Scientist: The target is an acylphosphatase from the Parcubacteria group: MITAEFDVHGRVQGVSLRAMIQEQATQKGLTGYVKNTSEGSVRVVCQGDPDAINALSAWLKSNPGSSHIDDVTVSQLDTNMQYSHFTTLYS

The starting nanobody, numbered sequentially, is: QVQLQESGGGLVQPGGSLRLSCAASGSISSIGAMGWYRQAPGKQREQVATIFRSGYIDYADSVKGRFTISRDNAKNTVYLQMNSLKPEDTAVYYCNAYLSGGIFFDTESWGQGTQVTVSS

Predicted structure:
Amino acid sequence: MITAEFDVHGRVQGVSLRAMIQEQATQKGLTGYVKNTSEGSVRVVCQGDPDAINALSAWLKSNPGSSHIDDVTVSQLDTNMQYSHFTTLYS
Amino acid sequence: QVQLQESGGGLVQPGGSLRLSCAASGSISSIGAMGWYRQAPGKQREQVATIFRSGYIDYADSVKGRFTISRDNAKNTVYLQMNSLKPEDTAVYYCNAYLSGGIFFDTESWGQGTQVTVSS
Repeated sequence: MITAEFDVHGRVQGVSLRAMIQEQATQKGLTGYVKNTSEGSVRVVCQGDPDAINALSAWLKSNPGSSHIDDVTVSQLDTNMQYSHFTTLYS
Repeated sequence: QVQLQESGGGLVQPGGSLRLSCAASGSISSIGAMGWYRQAPGKQREQVATIFRSGYIDYADSVKGRFTISRDNAKNTVYLQMNSLKPEDTAVYYCNAYLSGGIFFDTESWGQGTQVTVSS
């Protein structure tokens, strides 16, 4: 089990992307959260199998729904917190 | 660098079956996953199925229960068995490979595509 952070740039807010990410991450067995940032991007923190994390990343790059993805930056975080579910956070 | 060669496309009636093959060559040790995407005229390319080195498999909802992806490691080849084909499955099918030097994928290789046509 690893923890990863995605920073998702493009036309990504106001297009239902957070809801689609929550559904996809849950379906893939991932836990964590998704939120809009004040800079206009979407932040994803997910925990689980590296293959499921890579599958979520590949799905994001396919411009899901009405979104247009310019860039997905992915990095590993230390696993010092365990999430029980995947949730959408509202700022 | 990875080269991909697709085969097995063609014309088939609704309800029929086809089996696509994709052989990989080159730096195959860097392949973390291989799979299939498809693109119908006027539509965006969409995922069909992906098989990961670990054996994890991801299918699009529209093909679950009808399509099966499998892998022959000795031949570095993935297969897509497509059953119960519908006219909506008509598209160019592309093989792809996800490459990584670490945990996360960083590059992709694509085949040239093979046409699948489902028509009565």

Colleague: All structures and outcomes here are computed predictions, untested by experiment.

Scientist: Is there any binding benefit from the nanobody mutations Phe52 to Leu, Tyr98 to Ala and Phe105 to Leu? Phe52 rests on target Asp51 and Ala55, Tyr98 on Ala58, and Phe105 on Asn54, which its backbone also hydrogen-bonds.

Colleague: None; they're a large predicted liability. No reliable pose emerges, perhaps because three aromatic contacts shrink at once.

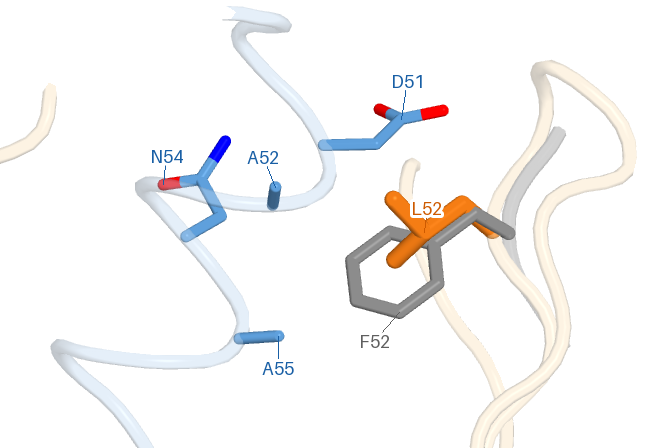
Phe52 to Leu, overlaid on the earlier pose near Asp51 and Ala55, with old side chain gray, new orange and target residues blue. Only one of the repeated predictions is pictured each time, with dashes for its possible hydrogen bonds; the text follows the consensus of the predictions, so the two can differ.

Scientist: Classify Phe52 to Leu with Gly101 to Arg. Gly101, in CDR3, has no lasting target contact.

Colleague: Predicted affinity-enhancing, so this becomes the best design so far. Leu52 keeps target Asp51, while Arg101 finds no steady partner. Framework Tyr37 gains target Ser62 and a hydrogen bond to Ala58's backbone; Gln44 bonds to target Ser67's backbone. The nanobody may seat better, but neither mutation alone earns the credit.

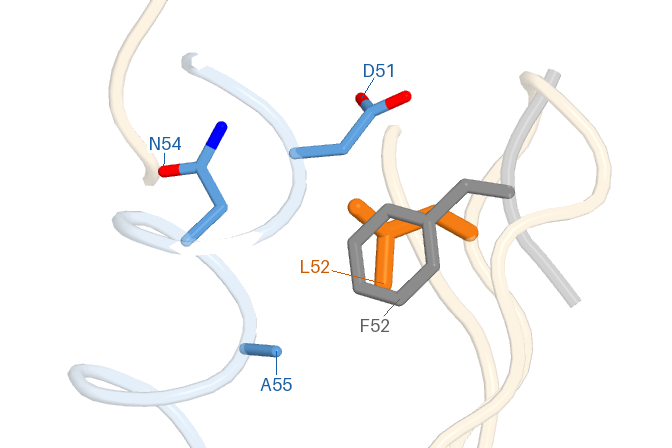
Phe52 to Leu near target Asp51, Asn54 and Ala55.

Scientist: Is Thr50 to Trp, Tyr98 to Leu and Glu108 to Arg better, worse or the same? Thr50 grazes target Ala58, Tyr98 now bonds to Ala58's backbone, and Glu108 salt-bridges target Lys61.

Colleague: Much worse in prediction, with no dependable pose. Arginine may repel that lysine, and tryptophan may crowd the helix.

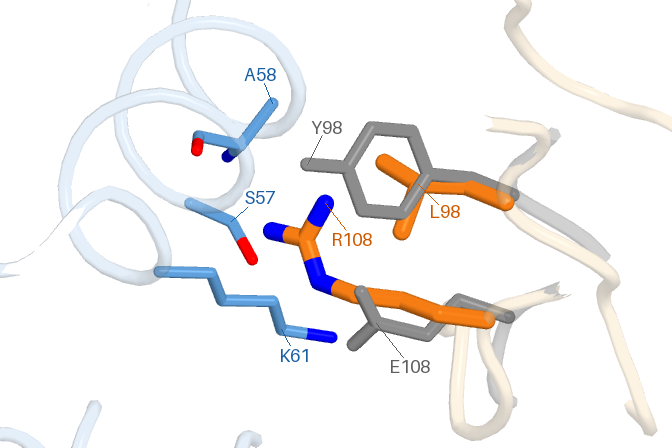
Tyr98 to Leu and Glu108 to Arg, overlaid on the earlier pose near target Ala58 and Lys61.

Scientist: Stronger or weaker with Ser54 to Tyr, Phe104 to Val and Phe105 to Asn? Ser54 hydrogen-bonds target Asp51, and Phe105 touches Asn54. Phe104 lies against target Ile2, Ala4, Ile53, Val74, Ser75 and Gln76.

Colleague: Predicted far weaker, without a settled pose. Valine probably cannot fill that largely hydrophobic patch, though the other mutations may contribute.

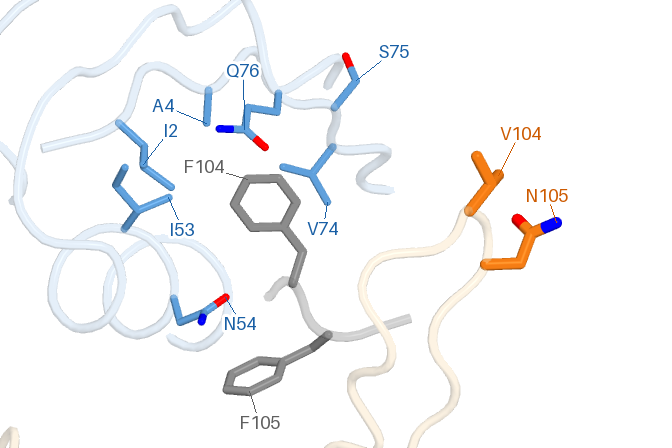
Phe104 to Val and Phe105 to Asn, overlaid on the earlier pose near target Ile2, Asn54 and Val74.

Scientist: Keep or cut Tyr56 to Ser, Ile103 to Leu and Glu108 to His? Tyr56 covers target Asp51, Ala52 and Ala55, Ile103's backbone bonds to Asn54, and Glu108 pairs with Lys61.

Colleague: Cut; modelled binding falls sharply and the pose is uncertain. Losing both an aromatic surface and a negative charge could explain it.

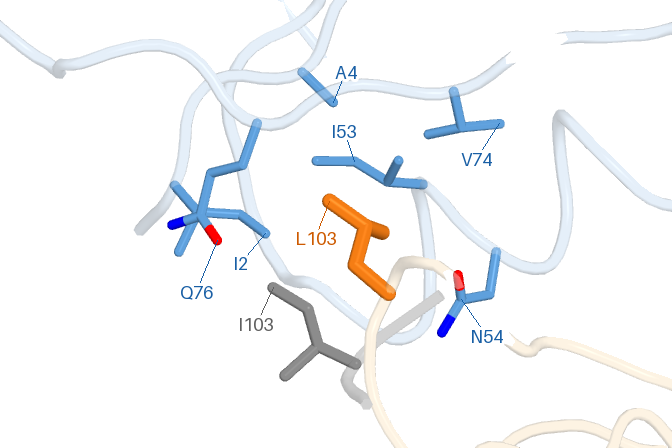
Ile103 to Leu near target Ile2 and Asn54.

Scientist: Any benefit from Thr50 to Gly, beside target Ala58, plus Phe104 to Leu, in the hydrophobic patch?

Colleague: None; the predicted loss is large. Gly50 has no steady contact, and Leu104 misses target Ala4 and Ser75. Tyr98 gains target Lys61, but Tyr56 loses Ala52. Both smaller side chains may leave gaps.

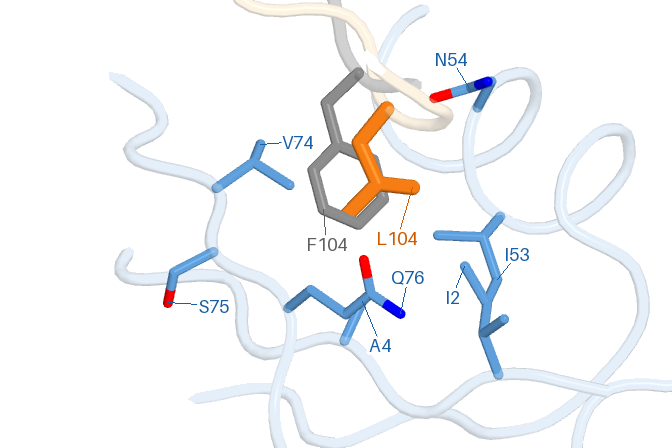
Phe104 to Leu among target Ile2, Ala4, Ile53 and Val74.

Scientist: Classify Asp58 to Phe with Phe105 to Leu. Asp58 salt-bridges target Lys28, and Phe105 leans on Asn54.

Colleague: Strongly affinity-reducing in prediction, with no trustworthy pose. Phenylalanine cannot pair with lysine's charge, making the lost bridge a plausible cause.

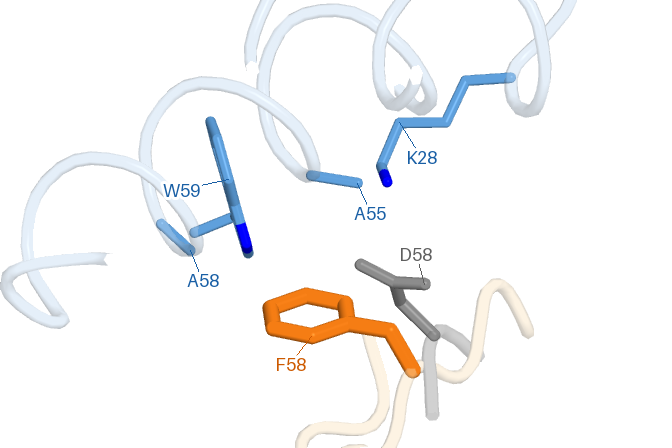
Asp58 to Phe near target Lys28 and Trp59.

Scientist: Is Thr50 to Trp alone better, worse or the same? The threonine only brushes target Ala58.

Colleague: Predicted much worse. Trp50 sits against Ala58, but the contacts that Tyr37 and Gln44 had gained disappear. The bulky ring probably props the framework away.

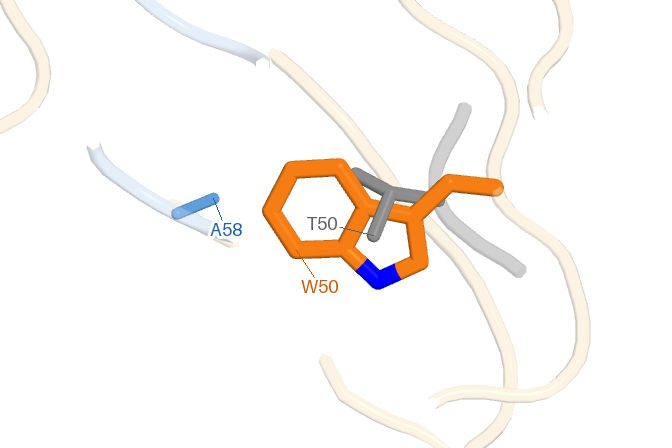
Thr50 to Trp beside target Ala58.

Scientist: Stronger or weaker with Leu52 to Glu, Ile103 to Gln and Phe105 to Gln? Leu52 touches target Asp51, and the other two meet Asn54.

Colleague: Far weaker as modelled, and no clear pose forms. Glutamate may repel Asp51, while the glutamines make CDR3 less hydrophobic.

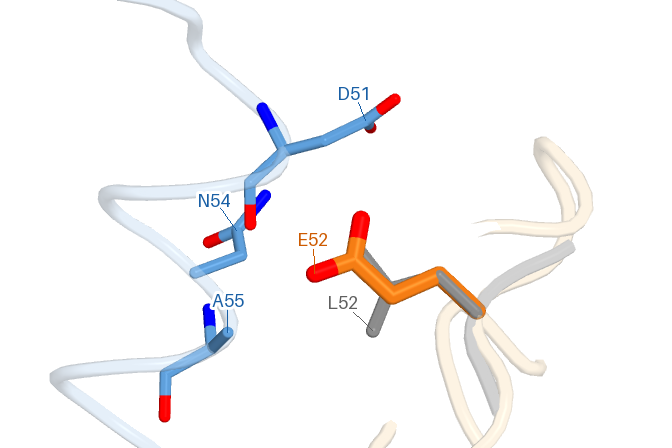
Leu52 to Glu, overlaid on the earlier pose near target Asp51.

Scientist: Keep or cut Tyr98 to Val, Ile103 to Val and Glu108 to Asp? They currently hold target Ala58, Asn54 and Lys61, respectively.

Colleague: Cut; predicted binding worsens. The pose shifts: Val98 meets target Asn54, Ala55 and Ala58, Val103 touches Ile2, and Asp108 skims Ala58. Binder Arg53 gains a salt bridge to target Asp51, apparently too little to offset losing the Lys61 bridge and the Tyr37 and Gln44 contacts.

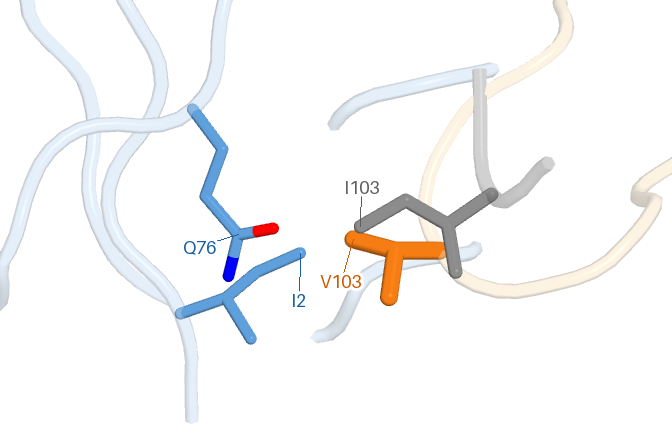
Ile103 to Val near target Ile2 and Gln76.

Scientist: Any benefit from Ile103 to Leu, Phe105 to Arg and Glu108 to Phe? The first two contact target Asn54, the third Lys61.

Colleague: None; a heavy predicted cost, with the pose unresolved. Removing an acid and adding a base may suit Lys61's neighborhood poorly.

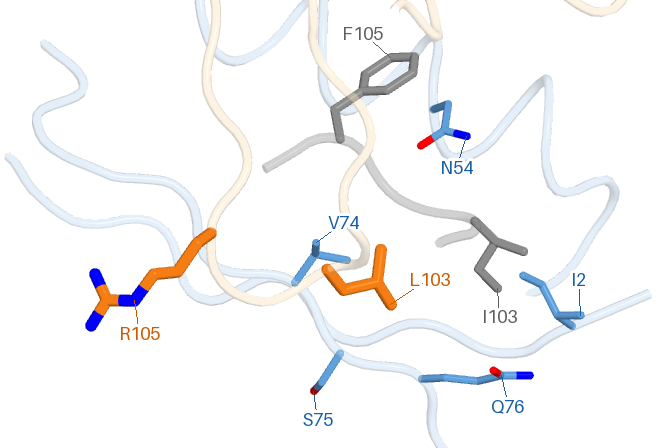
Ile103 to Leu and Phe105 to Arg, overlaid on the earlier pose near target Ile2 and Asn54.

Scientist: Classify Phe105 to Leu by itself, where the ring rests on target Asn54.

Colleague: Predicted affinity-enhancing, and now the best design so far. Leu105 keeps that contact and restores the starting backbone hydrogen bond, while Tyr98 reaches target Lys61. Leucine may let the loop settle closer. This also points to Asp58 to Phe as the trouble in that earlier pair.

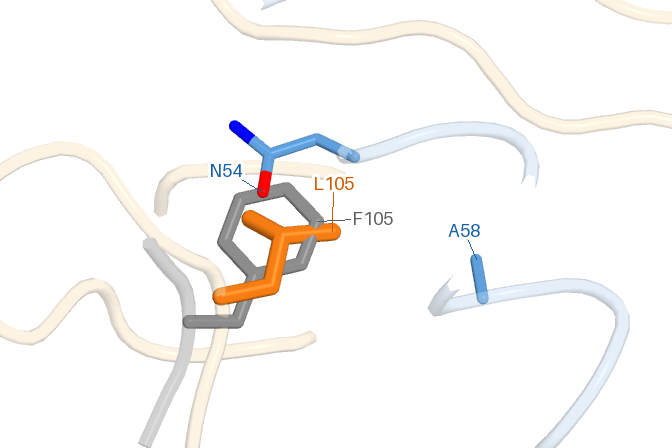
Phe105 to Leu near target Asn54 and Ala58.

Scientist: Is Glu108 to Asp better, worse or the same? Glu108 now only grazes target Lys61.

Colleague: Much worse in prediction, without a credible pose. So faint a contact doesn't explain a loss that large.

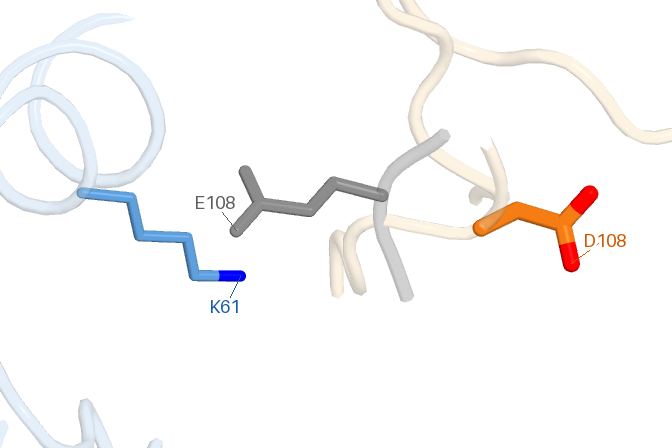
Glu108 to Asp near target Lys61.

Scientist: Stronger or weaker with Ser54 to Tyr, Tyr56 to Asp and Glu108 to Gln? Ser54 and Tyr56 both meet target Asp51, and Glu108 brushes Lys61.

Colleague: Predicted far weaker, with no firm pose. Aspartate replaces a ring with negative charge near acidic Asp51, a likely mismatch.

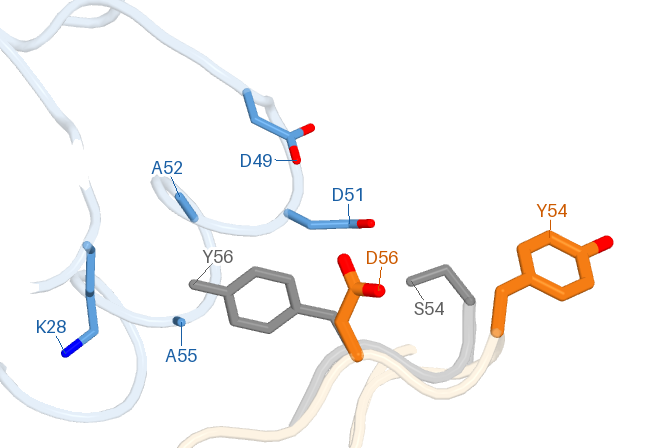
Tyr56 to Asp and Ser54 to Tyr, overlaid on the earlier pose near target Asp49 and Asp51.

Scientist: Keep or cut Tyr56 to Thr, Phe104 to Arg and Asp106 to Val? Tyr56 lies on the target helix, Phe104 fills the hydrophobic patch, and Asp106 skims target Lys61.

Colleague: Cut; computed binding drops steeply and the pose is unreliable. Burying arginine's charge is probably costly, though it isn't isolated here.

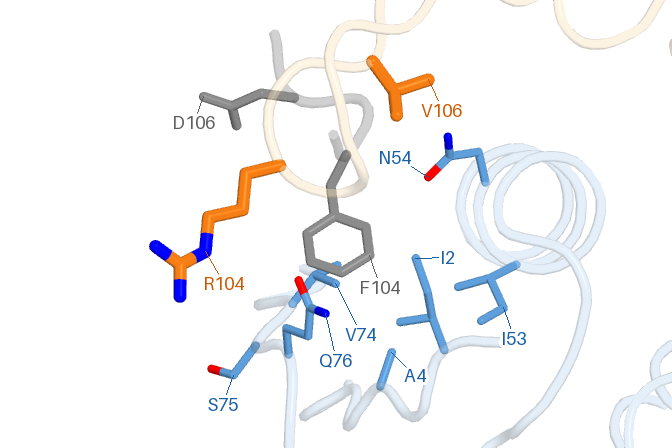
Phe104 to Arg and Asp106 to Val, with target Ile2, Ile53 and Val74.

Scientist: Any benefit from Gly32 to Ala? This CDR1 glycine has no steady target contact.

Colleague: No predicted benefit or harm, so Gly32 stays. Alanine makes no steady contact either. Tyr98 loses its hydrogen bond to target Ala58, suggesting that bond is dispensable.

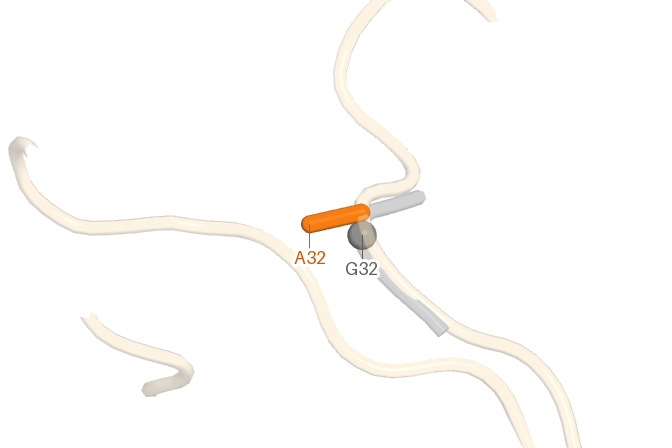
Gly32 to Ala, with no target residue close enough to draw.

Scientist: Classify Tyr98 to Ala, Ser100 to Ala and Glu108 to Asp. Tyr98 touches target Ala58 and Lys61, Ser100 has no lasting contact, and Glu108 grazes Lys61.

Colleague: Strongly affinity-enhancing in prediction, and the best design so far. Ala98 only brushes Lys61 and Ala100 stays free, but Asp108 salt-bridges that lysine. Framework Tyr37 and Arg45 also engage it, and Gln44 meets target Asn63. Removing the tyrosine may make room for Lys61. Yet Ala98 and Asp108 each appeared in poorer mutants, so the combination seems to matter.

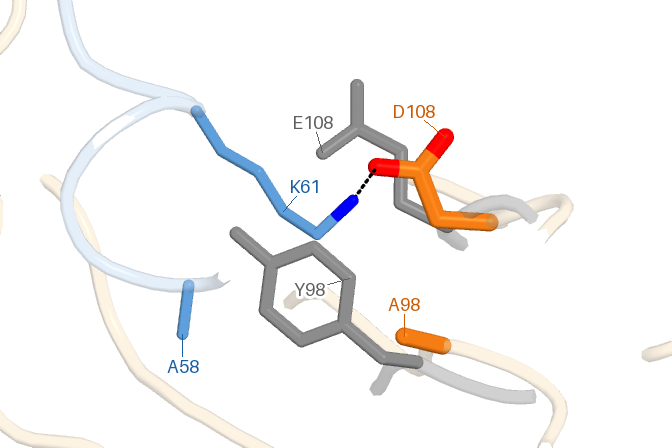
Tyr98 to Ala and Glu108 to Asp near target Ala58 and Lys61.

Scientist: Is Phe104 to His better, worse or the same? The phenylalanine contacts target Ile2, Ala4, Ile53 and Val74 through Gln76.

Colleague: Predicted much worse, with no convincing pose, so Phe104 stays. Histidine is aromatic but probably too small and polar for this patch.

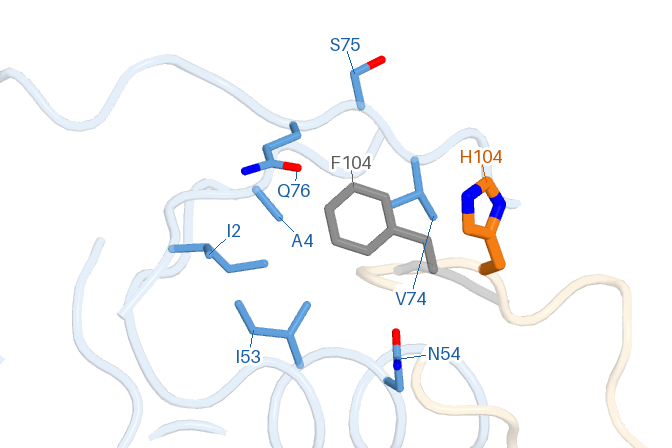
Phe104 to His among target Ile2, Ala4, Ile53 and Val74.

Scientist: Which design is best overall?

Colleague: The one with Leu52, Ala98, Ala100, Arg101, Leu105 and Asp108, predicted to bind far better than the start: QVQLQESGGGLVQPGGSLRLSCAASGSISSIGAMGWYRQAPGKQREQVATILRSGYIDYADSVKGRFTISRDNAKNTVYLQMNSLKPEDTAVYYCNAALARGIFLDTDSWGQGTQVTVSS

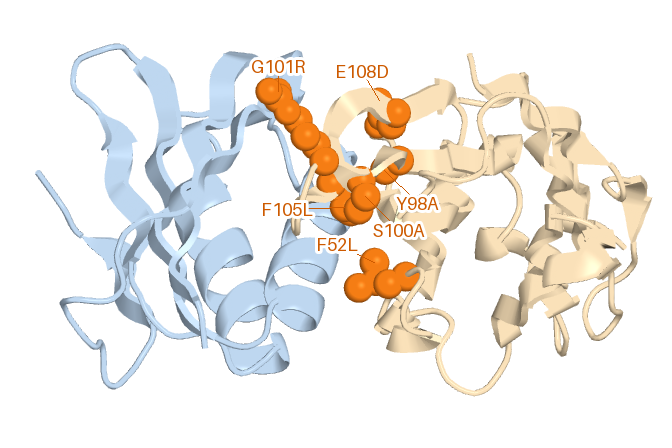
The final complex, with target pale blue, binder pale orange and changed side chains as orange spheres.

Scientist: What does this target want from a binder?

Colleague: The predictions favor Phe104 in the hydrophobic patch, with Ile103 and Leu105 offering backbone hydrogen bonds to target Asn54. Along the target helix, they favor Leu52, Ser54 and Tyr56 around Asp51, and modest Thr50 against Ala58. Acids face the target lysines: Asp58 for Lys28, and Asp108, accompanied by Ala98 and Ala100, for Lys61. Framework Tyr37, Gln44 and Arg45 bond to the target's backbone.

They disfavor bulk at binder position 50, smaller or polar residues at 104 and, less certainly because those mutations came in groups, acids near target Asp51 or losing the acids that face the lysines.